The target is adenine-specific DNA methylase from Methanococcus maripaludis.

Target sequence: MKIVRKFAPTSKNTFSIGPVKKLIKRYQNHQLVSIDPFANTSKLAKITNDLDPEMPTDYHLDALDFLKRFEANSVDLVLYDPPFTPRQVADCYKKFDRTVNKETTQISYWWNQKRELSRIVKPGGIVIGCGYNSNGCGKKYGFSLKEILLVAHGSNHNDTIVTVDQKVQSKIYELVNYDINSIKSV

Starting minibinder: NEEADLLLYLMKKDVKNFVEQYEEFKEMKEEGGPGDEPFFDELTEDFKDNQAELFEIYLELIKQ

Computed backbone of the complex, before any changes:
């Protein structure tokens, strides 16, 4: 696991911060299936979503509904910048006339999303995330923390915390299932 | 070394951010928000697991 700290100005869009964009570019190429469920104006990912219908994204779904549209093990890279706190979640839903209730303001908001990320991200696939802390996607969902980037903005600002998580691959289970299917096709 | 110092810096930030997040959720629950007990327990366990992982990495770094 690698940790570095860089200095750069703040930005309204986390993924527009210079060192953060440079980190994302190290994991991208044009062959990858990449998605961003909270893209805002960002076009870094191939397939983009934002709840705000005014954003230039491919979809305008609730983030969980967007993630559920992808098949298991189908995504190479996720850019994941959700609301960081329950209050931010509530403010987001109020802004777009959505009901704030136990389905939208509980830990299940992030749990349901992280569970879907675990399902859709290929073994060896990457999630580049921003959060209130360095938790990332979580070991319990099959992710291993690969990198941490701290971006310092000056003495009066908190650092931006960026995590790179990699989906762990179950080599033994995959080999057994592949061998069974290969035998049948011969 | 620099990575060990950064990990300590990050771990201190994570503690501060956890306390702030926990208190914000308590305030929302008291205001009639939908928070429930499994959320607080799960939030705490996720924080503990992450801190333990960072601390193990730190210990490996200072052995060098």
């Amino acid at each position: 696991m690698k940790i570095v700290r860089k200095f750069a100005p703040t930005s309204k869009n986390t993924f527009s911060i210079g060192p953060v964009k440079k980190l994302i570019k190290r994991y991208q190429n044009h062959q990858l299936v990449s998605i961003d469920p909270f893209a805002n104006t960002s076009k870094l990912a191939k397939i983009t979503n934002d709840l705000d219908p005014e954003m230039p994204t491919d979809y305008h779904l609730d983030a969980l509904d967007f993630l559920k549209r992808f098949e298991a093990n189908s995504v190479d890279l996720v850019l994941y910048d959700p609301p960081f706190t329950p209050r931010q979640v509530a403010d987001c839903y109020k802004k777009f006339d959505r009901t704030v209730n136990k389905e939208t303001t509980q830990i299940s908001y992030w749990w349901n999303q992280k569970r879907e990320l675990s399902r859709i991200v290929k073994p060896g696939g990457i999630v580049i995330g921003c959060g209130y802390n360095s938790n990332g996607c979580g070991k319990k969902y099959g992710f291993s923390l690969k990198e941490i980037l701290l971006v310092a903005h000056g003495s009066n600002h908190n650092d931006t915390i960026v995590t790179v998580d990699q989906k762990v691959q179950s080599k033994i289970y995959e080999l057994v299932n592949y061998d069974i299917n290969s035998i049948k096709s011969v | 070394n620099e990575e060990a110092d950064l990990l300590l810096y990050l771990m201190k930030k994570d503690v501060k951010n956890f306390v702030e997040q926990y208190e914000e959720f308590k305030e929302m629950k008291e205001e009639g928000g939908p928070g429930d007990e499994p959320f607080f327990d799960e939030l705490t366990e996720d924080f503990k697991d992450n801190q333990a992982e960072l601390f193990e990495i730190y210990l490996e770094l200072i052995k060098q």

All structures and binding outcomes here are computed predictions, not measurements.

## Round 1: position 42

The edit p.Glu42Asn shortens a helix 2 residue that rests against target Ile107 and Trp111. The variant is predicted to perform on par with the starting design, which remains the baseline. Asn42 keeps only Trp111, but binder Phe25 picks up target Ile107, perhaps compensating.

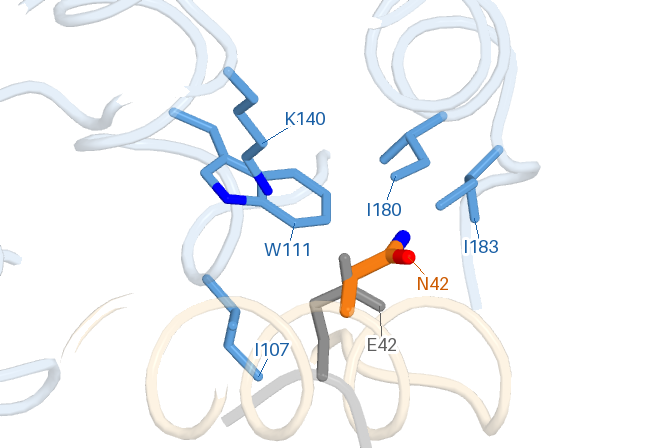
The p.Glu42Asn site (old side chain gray, new orange), with target residues including Ile107 and Trp111 in blue. Here and below, any dashes link polar atoms that lie close in one sampled model; the text counts only contacts that most of the models share.

## Round 2: positions 17 and 42

Before p.Asn17Ile + p.Glu42Asp, binder Asn17 in helix 1 hydrogen-bonds to target Tyr132's backbone, and Glu42 touches target Ile107 and Trp111. Predicted affinity probably stays level with the baseline, which stands. Ile17 lies against target Tyr132 and Asn133, while Asp42 keeps only Trp111. New packing may offset the lost contacts.

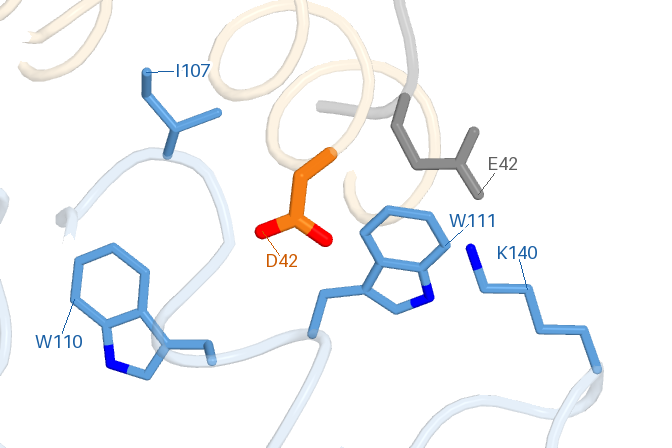
The p.Glu42Asp site beside target Ile107, Trp110 and Trp111.

## Round 3: positions 24, 34, 53 and 54

Next comes p.Glu24Leu + p.Pro34Tyr + p.Glu53Trp + p.Leu54Gln. Binder Glu24 in helix 1 hydrogen-bonds to target Thr85 and Arg87 and pairs with the latter's charge; the other three only graze the target. According to the prediction, the binder becomes far worse at holding the target, so the edits are dropped. No reliable pose emerges, leaving no contacts to explain why.

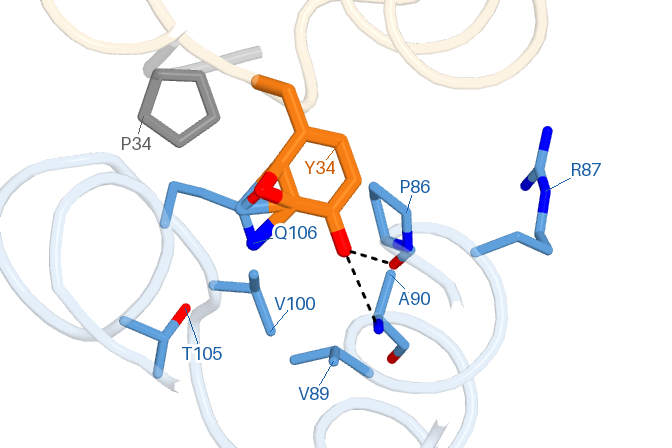
The p.Pro34Tyr site near target Val100, Thr105 and Gln106.

## Round 4: positions 25 and 50

The pair p.Phe25Met + p.Asn50Tyr replaces a helix 1 ring touching target Pro86 and a helix 2 amide hydrogen-bonded to target Ser134 and Asn135. In a word, the prediction is neutral, and the baseline stays. Met25 still meets Pro86, while Tyr50 contacts both old partners and bonds to Ser134's backbone, so each plausibly fills the old role.

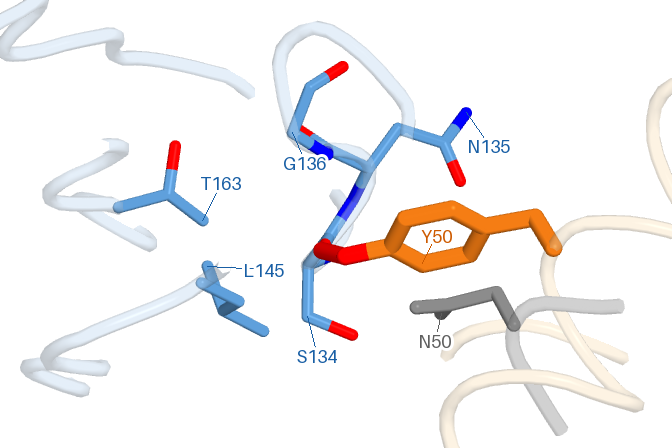
The p.Asn50Tyr site beside target Ser134 and Asn135.

## Round 5: position 39

With p.Phe39Pro, the binder's loop gives up a ring lying on target Gln106 and Ile107. Following this edit, predicted binding is enhanced, and the variant becomes the baseline. Pro39 only brushes Gln106, binder Pro34 reaches target Val100, and binder Asn17 moves its hydrogen bond to target Asn133. The contacts offer no clear explanation, though proline may help by restricting the loop's backbone.

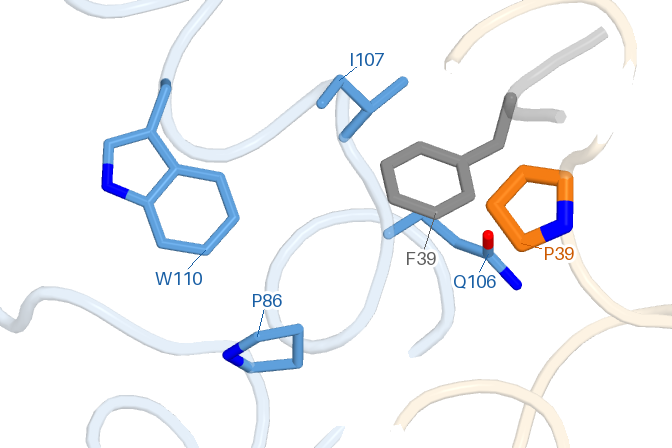
The p.Phe39Pro site near target Gln106 and Ile107.

## Round 6: positions 10, 17, 21 and 42

Consider p.Leu10Val + p.Asn17Ala + p.Gln21Glu + p.Glu42Asn. In helix 1, binder Leu10 sits among target Ile3, Ser134, Ile148, Leu150 and Ile161, Asn17 contacts target Tyr132 and Asn133, and Gln21 skims the surface. Binder Glu42 meets target Ile107 and Trp111. The variant is predicted to perform better than the baseline and replaces it.

Val10 retains target Ile3, Ile148 and Leu150, Ala17 keeps Tyr132, Asn42 keeps Trp111, and Glu21 stays peripheral. Binder Lys13 gains a salt bridge to target Asp159, and binder Phe25 reaches target Trp110. Smaller side chains may let helix 1 settle better, but no single edit can take the credit.

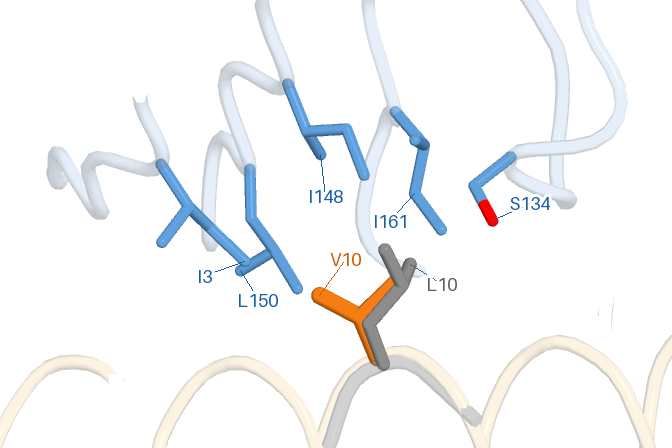
The p.Leu10Val site among target Ile3, Ile148 and Leu150.

## Round 7: positions 6 and 50

In p.Leu6Glu + p.Asn50Asp, acids replace a helix 1 leucine lying along target Ile3, Val4 and Arg5, and the amide bonded to target Ser134 and Asn135. Predicted affinity sinks far below the baseline, which is kept. Glu6 forms a salt bridge with Arg5 but loses Val4, and Asp50 loses the hydrogen bonds. Charge may suit neither site: glutamate covers nonpolar surface poorly, and aspartate lacks asparagine's hydrogen-bond donor.

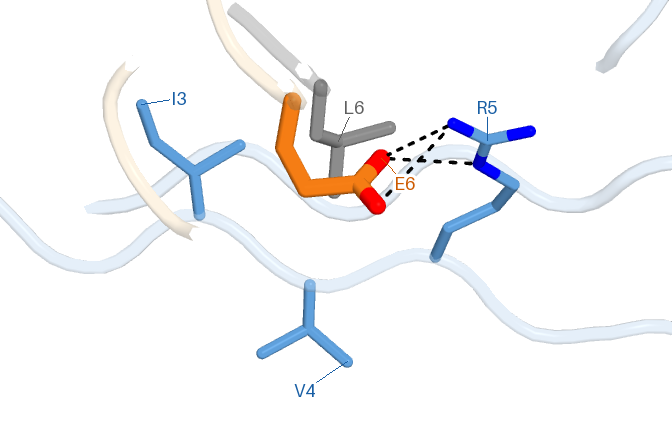
The p.Leu6Glu site along target Ile3, Val4 and Arg5.

## Round 8: positions 42 and 43

Both helix 2 residues changed by p.Asn42Ile + p.Leu43Lys lean on target Trp111. According to the prediction, the pair makes the binder worse at holding the target, and it is discarded. Ile42 keeps Trp111, but Lys43 and binder Pro39 lose it, and binder Asp46 no longer hydrogen-bonds to it. A charge replacing leucine may unsettle this cluster, although neither edit is tested alone.

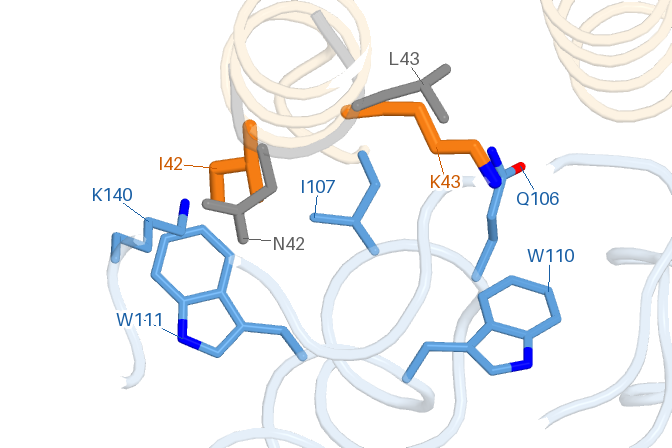
The p.Asn42Ile + p.Leu43Lys sites near target Trp110 and Trp111.

## Round 9: positions 14, 28, 37 and 47

Now take p.Asp14Leu + p.Met28Ile + p.Glu37Met + p.Phe47Asn. In helix 1, binder Asp14 hydrogen-bonds to target Ser134's backbone and side chain, and Met28 covers target Pro86 and Arg87. The other two hardly reach the target. The one-word prediction is worse, so the baseline holds. Ile28 keeps its partners, while Leu14 touches target Asn133, Asn135 and Ile161 but loses the Ser134 bonds, a plausible cost.

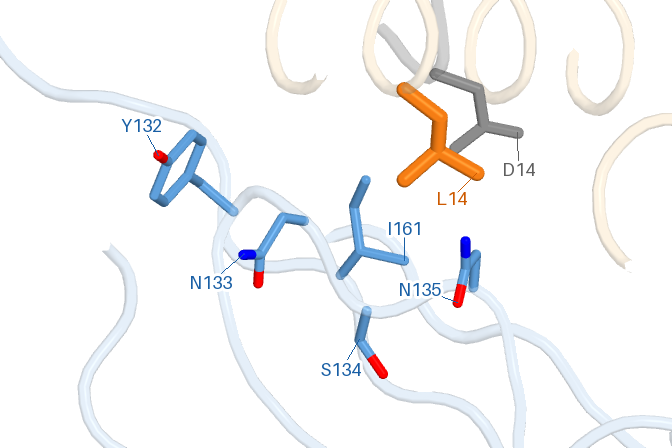
The p.Asp14Leu site beside target Asn133, Ser134 and Asn135.

## Round 10: position 14

On its own, p.Asp14Tyr replaces that same partner of target Ser134. Following this edit, modelled binding is reduced, and aspartate stays. Tyr14 keeps the backbone bond and contacts target Asn135 and Ile161, but the bond to the serine hydroxyl disappears and the pose shifts. Together with round 9, this suggests the site prefers a compact hydrogen-bond acceptor.

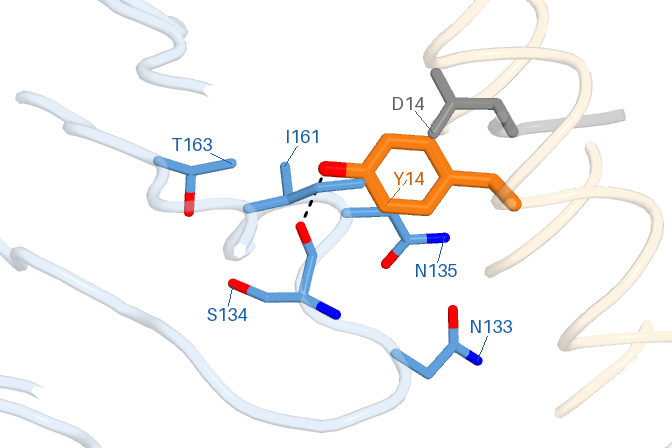
The p.Asp14Tyr site near target Ser134, Asn135 and Ile161.

## Round 11: positions 34 and 35

The loop edits p.Pro34Ile + p.Gly35Lys replace a proline that grazes target Val100 and a glycine with no lasting target contact. Against the target, the variant is predicted to outperform the baseline, and both edits carry forward. Ile34 nestles against target Gln106 and Ile107, while Lys35 finds no stable partner. Added nonpolar packing is a likely reason, though replacing flexible glycine could also matter.

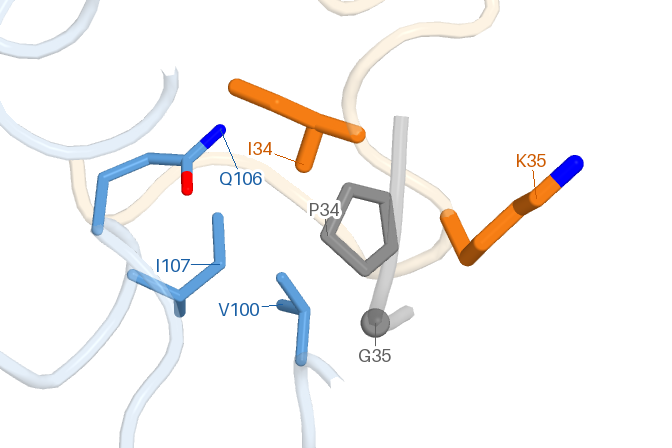
The p.Pro34Ile + p.Gly35Lys sites near target Val100, Gln106 and Ile107.

## Round 12: positions 21 and 25

Before p.Glu21Phe + p.Phe25His, both binder residues touch target Pro86, and Phe25 also meets target Gln106 and Trp110. Computed affinity falls far below the baseline, so neither edit is kept. Phe21 reaches target Pro86, Ile107 and Trp110, but His25 retains only Gln106, and binder Ile34 loses Ile107. The new phenyl ring may crowd its neighbors, while the more polar histidine may fit this patch poorly.

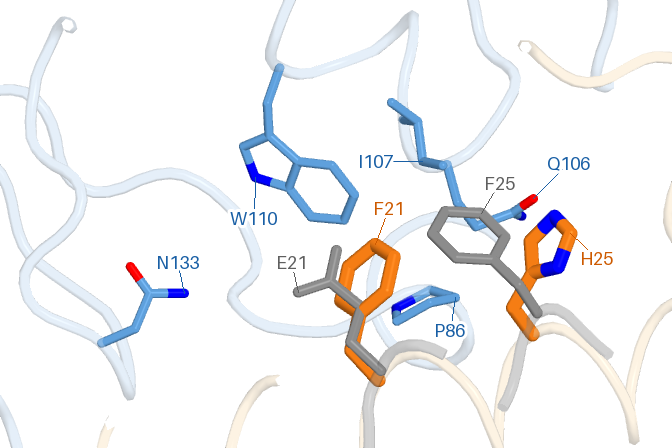
The p.Glu21Phe + p.Phe25His sites around target Pro86, Gln106 and Trp110.

## Round 13: positions 13 and 20

In helix 1, p.Lys13Gln + p.Glu20Gln neutralizes a lysine paired with target Asp159 and a glutamate without a steady partner. According to the prediction, the binder is no better or worse at holding the target, and the baseline stands. Both glutamines only skim the surface. The lost salt bridge may be worth little, or offset by binder Glu21's new hydrogen bond to target Asn133.

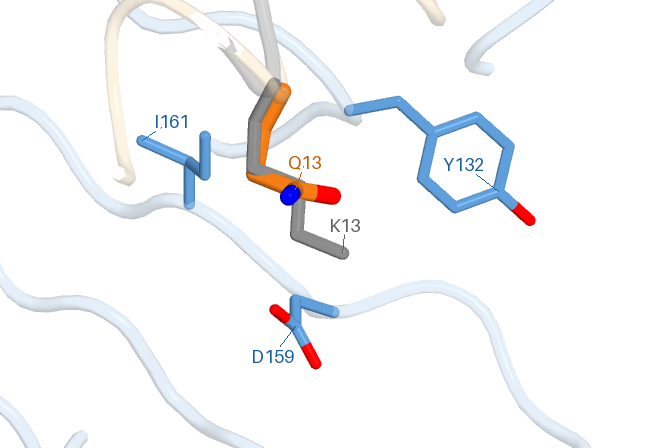
The p.Lys13Gln site near target Tyr132, Asp159 and Ile161.

## Round 14: position 24

The edit p.Glu24Gln alters a residue that touches target Pro86 and Arg87 and hydrogen-bonds to target Thr85 and Arg87's backbone. In a word, the predicted effect is neutral, and glutamate stays. Gln24 loses the Thr85 bond but keeps the rest, suggesting that charge is dispensable here.

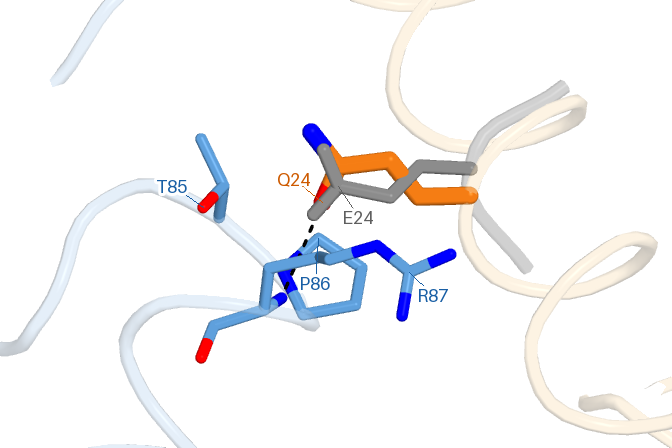
The p.Glu24Gln site beside target Thr85, Pro86 and Arg87.

## Round 15: positions 46 and 53

In helix 2, p.Asp46Glu + p.Glu53Asp swaps two acids. Binder Asp46 hydrogen-bonds to target Trp111 and pairs with target Lys140, while Glu53 touches target Lys139. Following the swap, predicted binding is essentially unaltered, and the baseline remains. Glu46 keeps Trp111, adds target Asn135 and switches its salt bridge to target Lys114; Asp53 pairs with Lys139. Flexible lysines may accommodate either acid length.

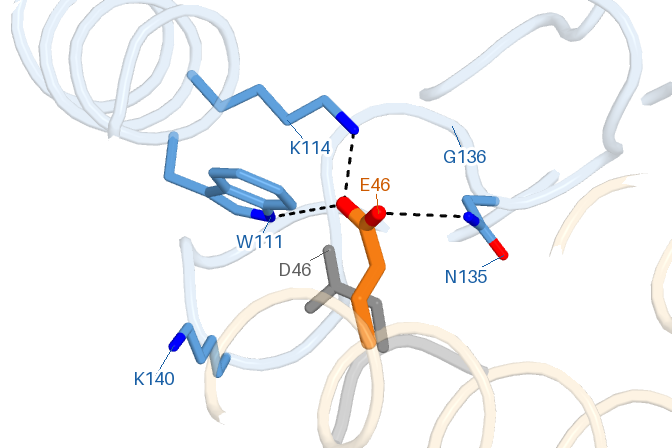
The p.Asp46Glu site among target Trp111, Lys114 and Lys140.

## What the predictions favor

The best design comes from round 11 and carries p.Leu10Val + p.Asn17Ala + p.Gln21Glu + p.Pro34Ile + p.Gly35Lys + p.Phe39Pro + p.Glu42Asn. It is predicted to bind far better than the start, with a confidently modelled interface.

Final sequence: NEEADLLLYVMKKDVKAFVEEYEEFKEMKEEGGIKDEPPFDNLTEDFKDNQAELFEIYLELIKQ

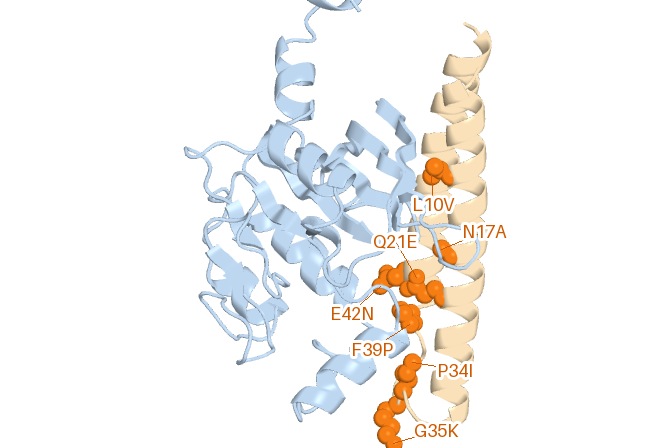
The final complex, with the target pale blue, the binder pale orange and the changed side chains as orange spheres.

The predictions favor nonpolar side chains on two target patches. Binder Leu6 and Val10 cover the strands around target Ile3, Val4 and Ile148. Binder Phe25, Met28, Ile34 and Pro39 cover the region spanning target Pro86, Ile107, Trp110 and Trp111.

Between the patches, they favor hydrogen bonds to target Ser134 and Asn135, from a compact acceptor at binder position 14 and a side chain able to donate at 50. Small residues at binder positions 10 and 17 are favored as part of a group, while 13, 24, 42, 46 and 53 tolerate some polar substitutions.

They argue against bulky replacements for binder Asp14. With less certainty, because these edits come in pairs, they also disfavor acids at binder positions 6 and 50, isoleucine at 42 with lysine at 43, and phenylalanine at 21 with histidine at 25.